Changing a minibinder against pyridoxamine 5'-phosphate oxidase

The target is a pyridoxamine 5'-phosphate oxidase from Actinomycetes, or possibly one domain of it. Its binding site spans strands, loops and a helical segment, with charged residues around a nonpolar patch.

Target sequence: MASWQDVERAEPEFAQRVRALFDAHKHKTIATLRADGSPRISGIEAVFEGGELVFGSMPNARKGADLRSDPRFALHSATVDPVEGAEAQWPGEAKISGRAIAAGPITEERDGDRFHADIAEVVHTHLNQEATMLVIEWRSPPQGLRRIERE

Starting minibinder, 83 residues: SSASRFRRGFRKIYNLLIKIHKENPDWSLEEVLKKAGEVLAKNPKDKDAKSVLDRYYDLFRKYKSVADLVSFMALELADDFID

Modelled complex:
Amino acid sequence: MASWQDVERAEPEFAQRVRALFDAHKHKTIATLRADGSPRISGIEAVFEGGELVFGSMPNARKGADLRSDPRFALHSATVDPVEGAEAQWPGEAKISGRAIAAGPITEERDGDRFHADIAEVVHTHLNQEATMLVIEWRSPPQGLRRIERE
Amino acid sequence: SSASRFRRGFRKIYNLLIKIHKENPDWSLEEVLKKAGEVLAKNPKDKDAKSVLDRYYDLFRKYKSVADLVSFMALELADDFID
Repeated sequence: MASWQDVERAEPEFAQRVRALFDAHKHKTIATLRADGSPRISGIEAVFEGGELVFGSMPNARKGADLRSDPRFALHSATVDPVEGAEAQWPGEAKISGRAIAAGPITEERDGDRFHADIAEVVHTHLNQEATMLVIEWRSPPQGLRRIERE
Repeated sequence: SSASRFRRGFRKIYNLLIKIHKENPDWSLEEVLKKAGEVLAKNPKDKDAKSVLDRYYDLFRKYKSVADLVSFMALELADDFID
């Protein structure tokens, strides 16, 4: 498990590419777990602040209640389609998964729920320079960065 | 239910902020929020929305713009609230 800062220090160029995908749009998608273990998909705003990946919601939002009950999450960047004739410039997609840690006292919060990520895995999917191969790069501590190419 | 009442009030605030901002594009978020409070206070049917605005005023006023706040509110309206 790692902070975002740990990911940046370990793999700075990879972290920069993932961050750019997340920062390109305000709205991301988060998967959380309901009390019965079934998945919930929600929109969420997530930002990188002070070496942390931070996200939150209204204090009475069910996605926040999910995270307080079971902190496991998976977060996906916003998606864009490759542009016809410019596929090599497609920025790709990114995912971050781990556990949500409450960022300070939770009771009586009028400022909304706030969490920071204890990161288990970061994934970047994109195309090679020639736009002929799908490239998947991922990091799951303690392993370093791993990479696979697919036709 | 309390979730349904909250959602209705929250949605009413969302729609009102958009309306006030469209009518007053040069106003700050603080000015738009103050006007929303005044509008909601005038109509007894808006008491639930007024209560939601008052409860979460500090959360709402921390956004950088009306656009940022309504973007957040749209995300929250697409999701479920607890009772």

Nothing here has been tested at the bench, so all structures and binding outcomes are computed.

At the start, binder F10, Y56 and F72 gather on target M58. The binder's fourth helix also lays L75 along a target strand and forms salt bridges from D68 to target K26 and from E76 and D79 to target K63. The binder's tail runs past target N60 and R62. Each step changes the incumbent, the best design so far, and is judged against it. All changes are in the binder.

The first step makes L59F and F72L. Put simply, the pair is predicted to make the binder stick less tightly. Binder L59, in the third helix, only grazes target M58, while F72 rests against target E45 and M58. The variant has no reliable pose, so its contacts cannot be read. Losing the ring at 72 or crowding position 59 could be responsible.

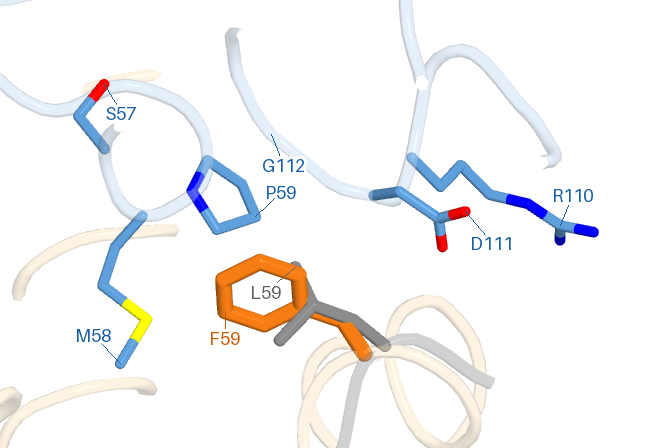
L59F near target M58, P59 and D111, with the old side chain gray, the new one orange and target residues blue. Only one of the repeated predictions is pictured each time, with dashes for its possible hydrogen bonds; some don't hold up in repeat predictions, and the text doesn't count them.

Following Y56F and F81Q, predicted binding is greatly enhanced. In the third helix, Y56 touches target M58 and P59; F56 keeps these and also reaches target I106, T107 and D111. Shedding the hydroxyl may let the ring settle between the two loops. In the tail, F81 lies against target N60, whereas Q81 makes a backbone hydrogen bond to target R62. Neither change is isolated, and both enter the new incumbent.

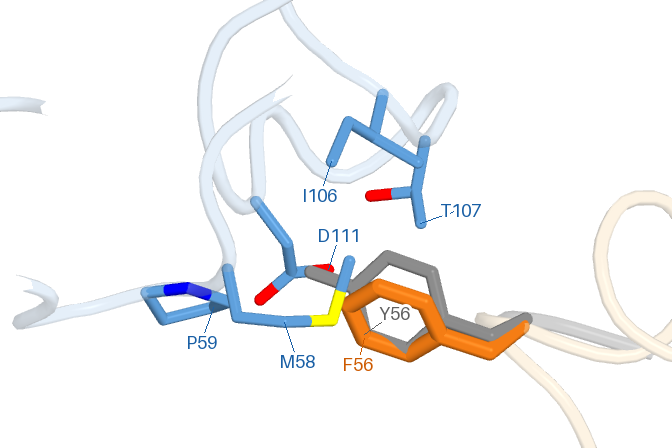
Y56F among target M58, P59, I106, T107 and D111, with the old binder laid onto the new pose.

For F56Y with Q81D, the computed result is much weaker binding. This step returns the hydroxyl to the ring beside target M58 and I106, and puts a negative charge where Q81 bonds to target R62. No dependable pose emerges. The cost of burying a hydroxyl would fit both this step and the previous one, but the aspartate may also contribute.

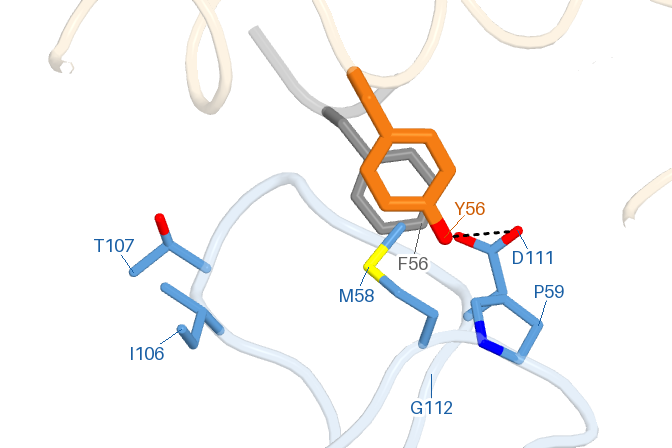
F56Y beside target M58, P59, I106, T107 and D111.

The variant with Y63S and Q81F, modelled on the target, seems a much weaker binder. Y63, in a binder loop, hydrogen bonds to target E45, while the shorter serine finds no lasting partner. F81 keeps the backbone bond to target R62 and touches target M58, N60 and A61, though binder I82 slips off R62. The added packing apparently fails to offset what is lost.

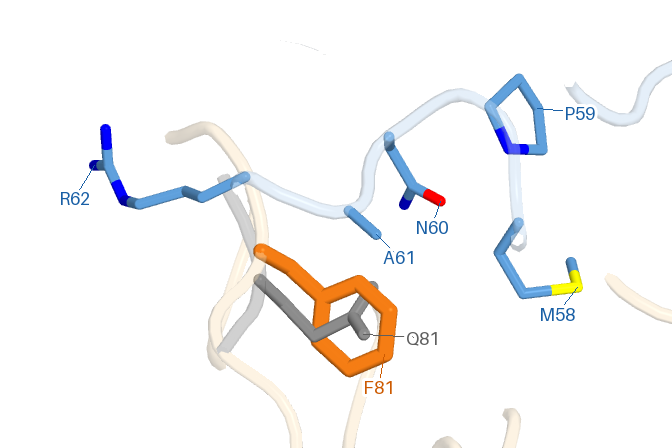
Q81F alongside target M58, N60, A61 and R62.

Put simply, K62R with F72H is expected to loosen the binder's hold greatly. Binder K62 has no persistent target contact, whereas F72 covers target E45 and M58. The variant cannot be placed with confidence. Histidine is smaller and more polar than phenylalanine and may suit the methionine poorly, though its effect is not separated from that of K62R.

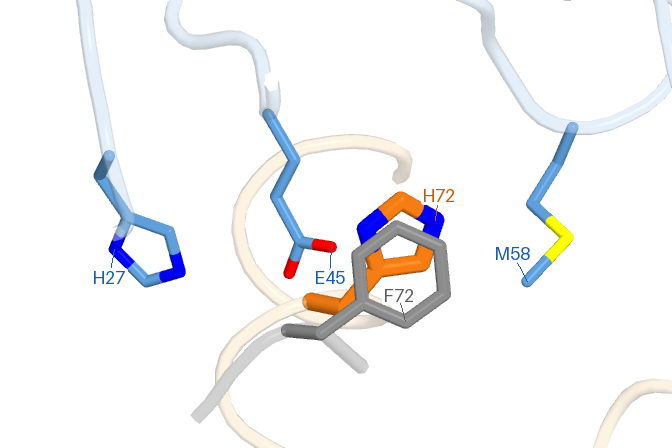
F72H facing target H27, E45 and M58.

Following S71Q and D79Y, both in the fourth helix, modelled binding is reduced. S71 hydrogen bonds to target H27, but the longer glutamine merely brushes target K26 and H27. Y79 trades the salt bridge with target K63 for packing against target S42 and G43. Binder D80 also loses its grip on target R40 and R62. New contacts, including a bridge from binder D83 to R62, seem insufficient compensation.

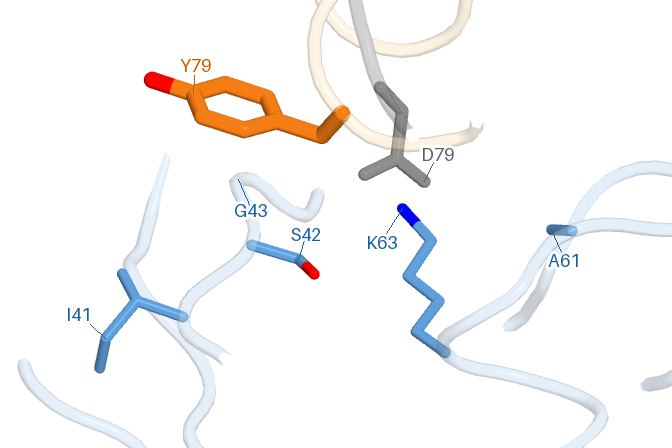
D79Y near target S42, G43 and K63.

For F6Q with Q81M, the computation gives much weaker binding. F6, in the first helix, lies against target M58 and P59, and glutamine replaces that nonpolar cover with a hydrogen bond to the P59 backbone. M81 retains the backbone bond to target R62 and touches target N60 and A61. Elsewhere, binder F56 leaves target I106, and binder D58 approaches the like-charged target E108. Poorer packing around the nonpolar patch is a plausible cause.

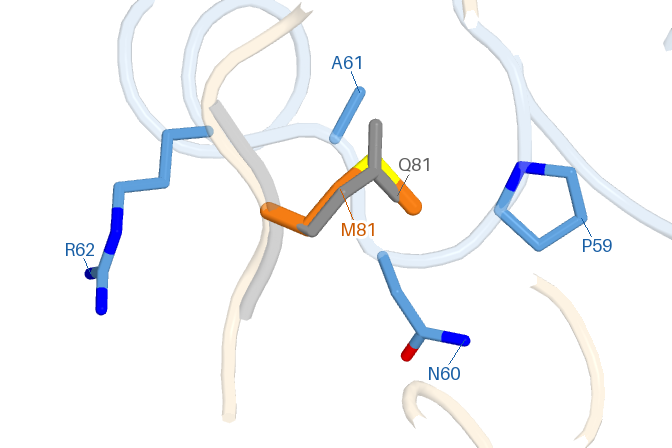
Q81M beside target N60, A61 and R62.

Modelled in the complex, the variant carrying Y63F and F72L appears to bind far more weakly. Y63F removes the hydroxyl available to bond with target E45, and F72L removes the ring lying on target E45 and M58. There is no trustworthy new pose, but since both residues meet E45, that part of the interface may suffer twice over.

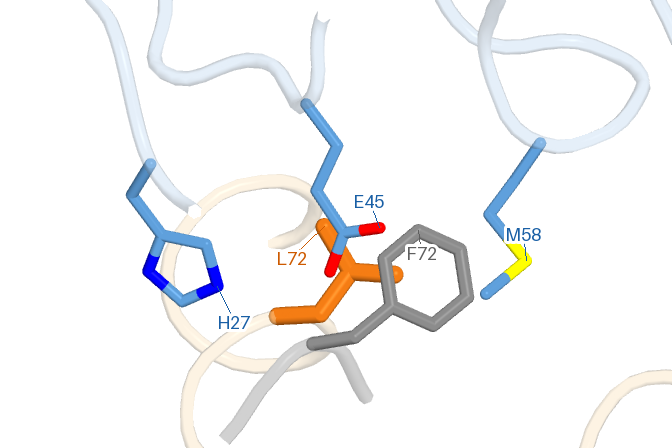
F72L opposite target H27, E45 and M58.

In simple terms, S71A with D80Q is predicted to make the binder stick less tightly. Alanine gives up the serine's hydrogen bonding to target H27. D80 forms a salt bridge with target R40 and pairs backbones with target R62, while neutral Q80 bonds to the backbone of target P59 instead. The tail seems to shift: binder D79 takes over the R62 pairing, and Q81 and I82 lose their backbone bonds. Either change could account for the decline.

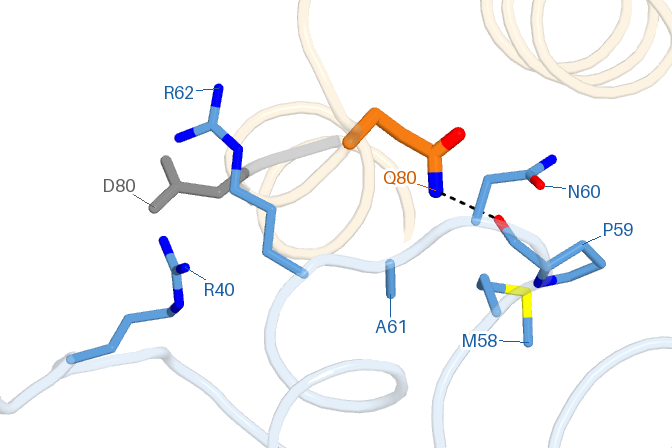
D80Q with target R40, P59, N60 and R62.

Following L75M and I82V, predicted binding is essentially unaltered. M75 occupies the same surface as leucine, over target H27, G43 and I44. V82 loses the isoleucine's contacts with target N60 and R62, while binder Y63 gains packing against target E45. Both changes may be harmless, or their effects may cancel. The incumbent stays.

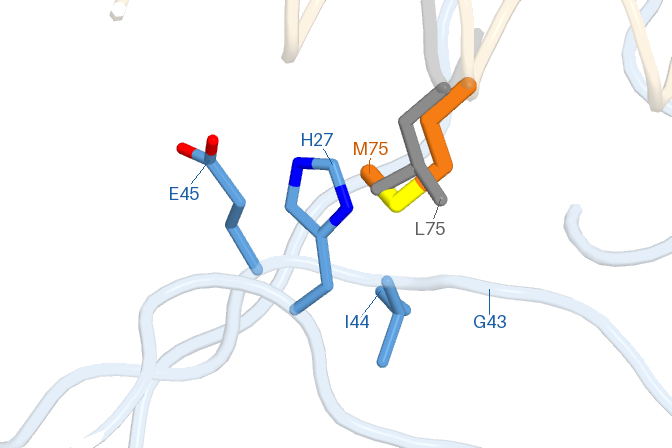
L75M over target H27, G43, I44 and E45.

For R55K with D68E, the computed outcome is weaker binding. R55, in the third helix, lies against target E109 and D111 and forms a salt bridge with D111. Lysine bridges to both but no longer packs against D111. E68 keeps the aspartate's contacts with target K26. The contacts explain little here, although arginine's broad, flat end may fit better. Preserving charge does not guarantee an equivalent residue.

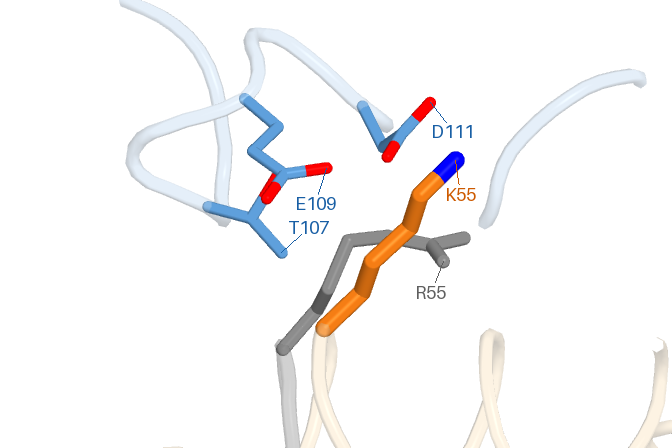
R55K next to target T107, E109 and D111.

The variant with K64D and L75M, modelled with the target, is seemingly a stronger binder. K64, in a binder loop, has no stable partner, but D64 forms a salt bridge with target K26. M75 again covers target H27, G43 and I44, and binder Y63 again gains packing on target E45. Since L75M brought no gain alongside I82V, the charge reversal is the likelier cause. Both changes pass into the incumbent.

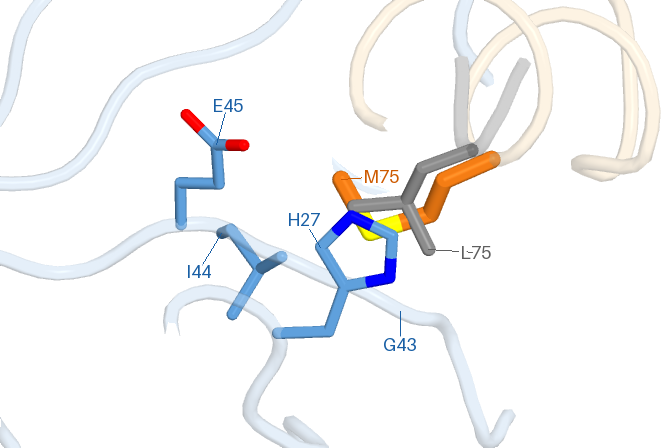
L75M against target H27, G43 and I44.

Put simply, L59M with D80Q is expected to make the binder hold less tightly. M59 turns a glancing contact with target M58 into fuller packing. Q80 again exchanges the links to target R40 and R62 for a bond to the target P59 backbone. Binder D79 moves from target S42 to R62, and binder Q81 and I82 lose backbone bonds. The recurring pattern suggests that this tail arrangement gives up more than it recovers.

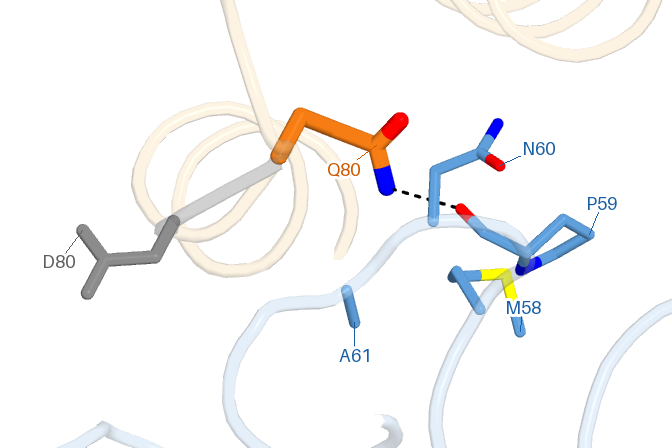
D80Q near target M58, P59, N60 and A61, with the old binder laid onto the new pose.

Following F10V and E76D, computed binding is sharply reduced. Both shorter side chains still touch target M58, and D76 keeps the bridge to target K63 while adding contacts with target S57, A61 and the M58 backbone. Farther away, binder R55, D68 and S71 lose contacts, and binder R7 comes close to the positively charged target R62. Shortening these central residues may tilt the binder at the expense of its edges.

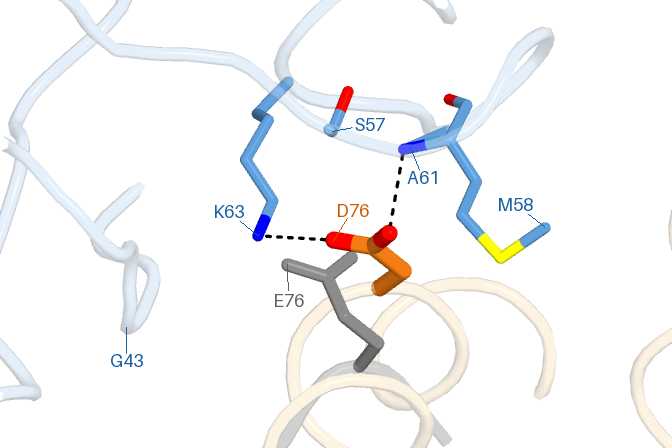
E76D among target S57, M58, A61 and K63.

For A3G with K47A, the computation shows about the same binding. Binder position 3 only skims target N60, whether alanine or glycine, and position 47 makes no sustained contact before or after. With so little changing at the interface, the result is unsurprising, and neither change is kept.

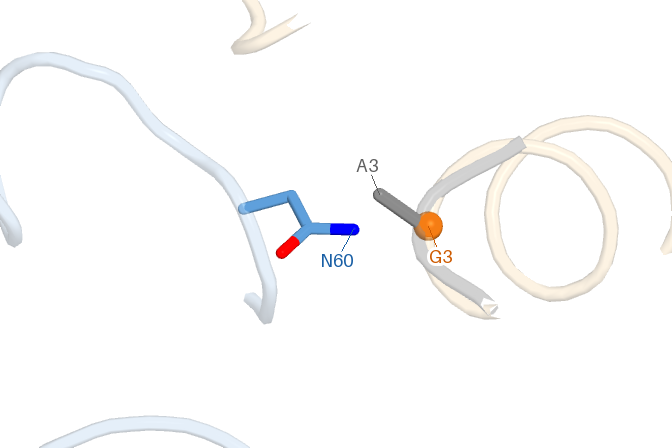
A3G beside target N60.

The variant combining A3G and D80Q, modelled in the complex, appears to be a stronger binder. G3 now makes a backbone hydrogen bond to target N60. Q80 still gives up target R40 and R62, with binder D79 taking over the R62 backbone. This time, however, Q80 packs and hydrogen bonds with N60 as well as bonding to the target P59 backbone. Neither change helped in its earlier pairings, so they may cooperate, perhaps because removing the methyl group makes room around N60. Both join the incumbent.

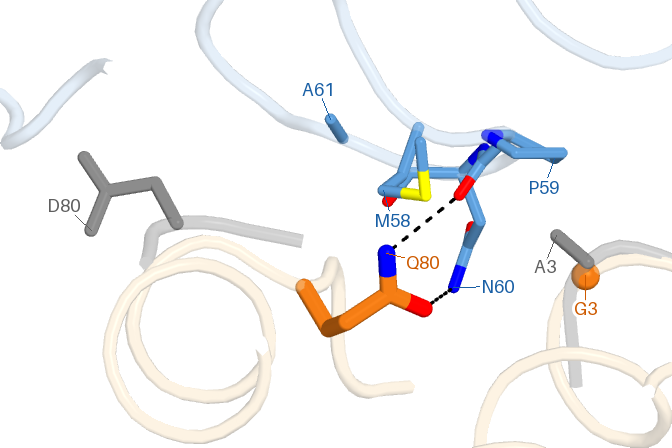
D80Q and A3G around target P59, N60 and A61, with the old binder laid onto the new pose.

In plain terms, R55E with Q81I is predicted to make the binder stick far less tightly. E55 loses the bridge to target D111 and, despite finding target T107 and R110, sits near the like-charged target E109. In the incumbent, Q81 bonds through its backbone to target N60 and rests against N60 and R62, whereas I81 makes no lasting contact. Binder D79 loses backbone bonds too. Charge repulsion and a loosened tail may both contribute.

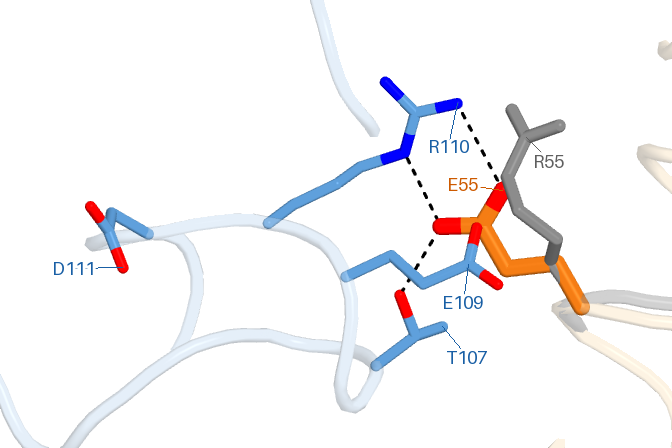
R55E among target T107, E109, R110 and D111.

The best design overall carries A3G, Y56F, K64D, L75M, D80Q and F81Q. It is predicted to bind far better than the starting design, and its interface is modelled with confidence.

Final sequence: SSGSRFRRGFRKIYNLLIKIHKENPDWSLEEVLKKAGEVLAKNPKDKDAKSVLDRFYDLFRKYDSVADLVSFMAMELADQQID

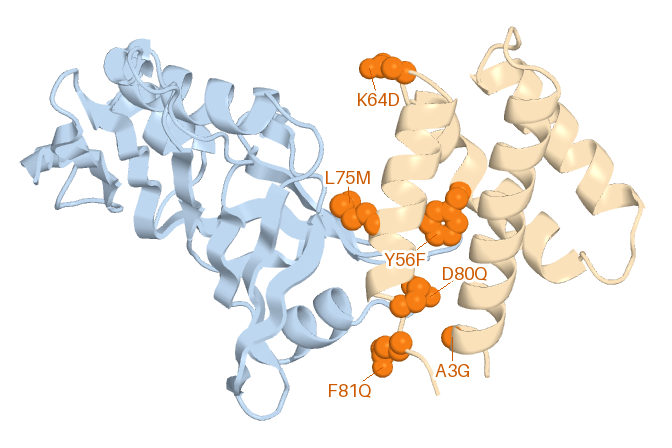
The final complex, with the target pale blue, the binder pale orange and side chains that differ from the start as orange spheres.

The predictions favor a binder that surrounds target M58 and P59 with phenylalanines at positions 6, 10, 56 and 72, and places methionine or leucine at 75 over target H27, G43 and I44. Around this core they favor complementary polar groups: arginine at 55 for target D111, tyrosine at 63 for target E45, aspartates at 64 and 68 for target K26, and E76 and D79 for target K63. Near target N60 they favor glutamine at 81, for reasons the contacts only partly explain, and glutamine at 80 when glycine occupies position 3.

The predictions argue against smaller or more polar residues in the aromatic core, a negative charge at 55, and hydrophobic or acidic residues at 81. Because every change was made as part of a pair, these preferences are inferences, best applied with the neighbouring residues in mind.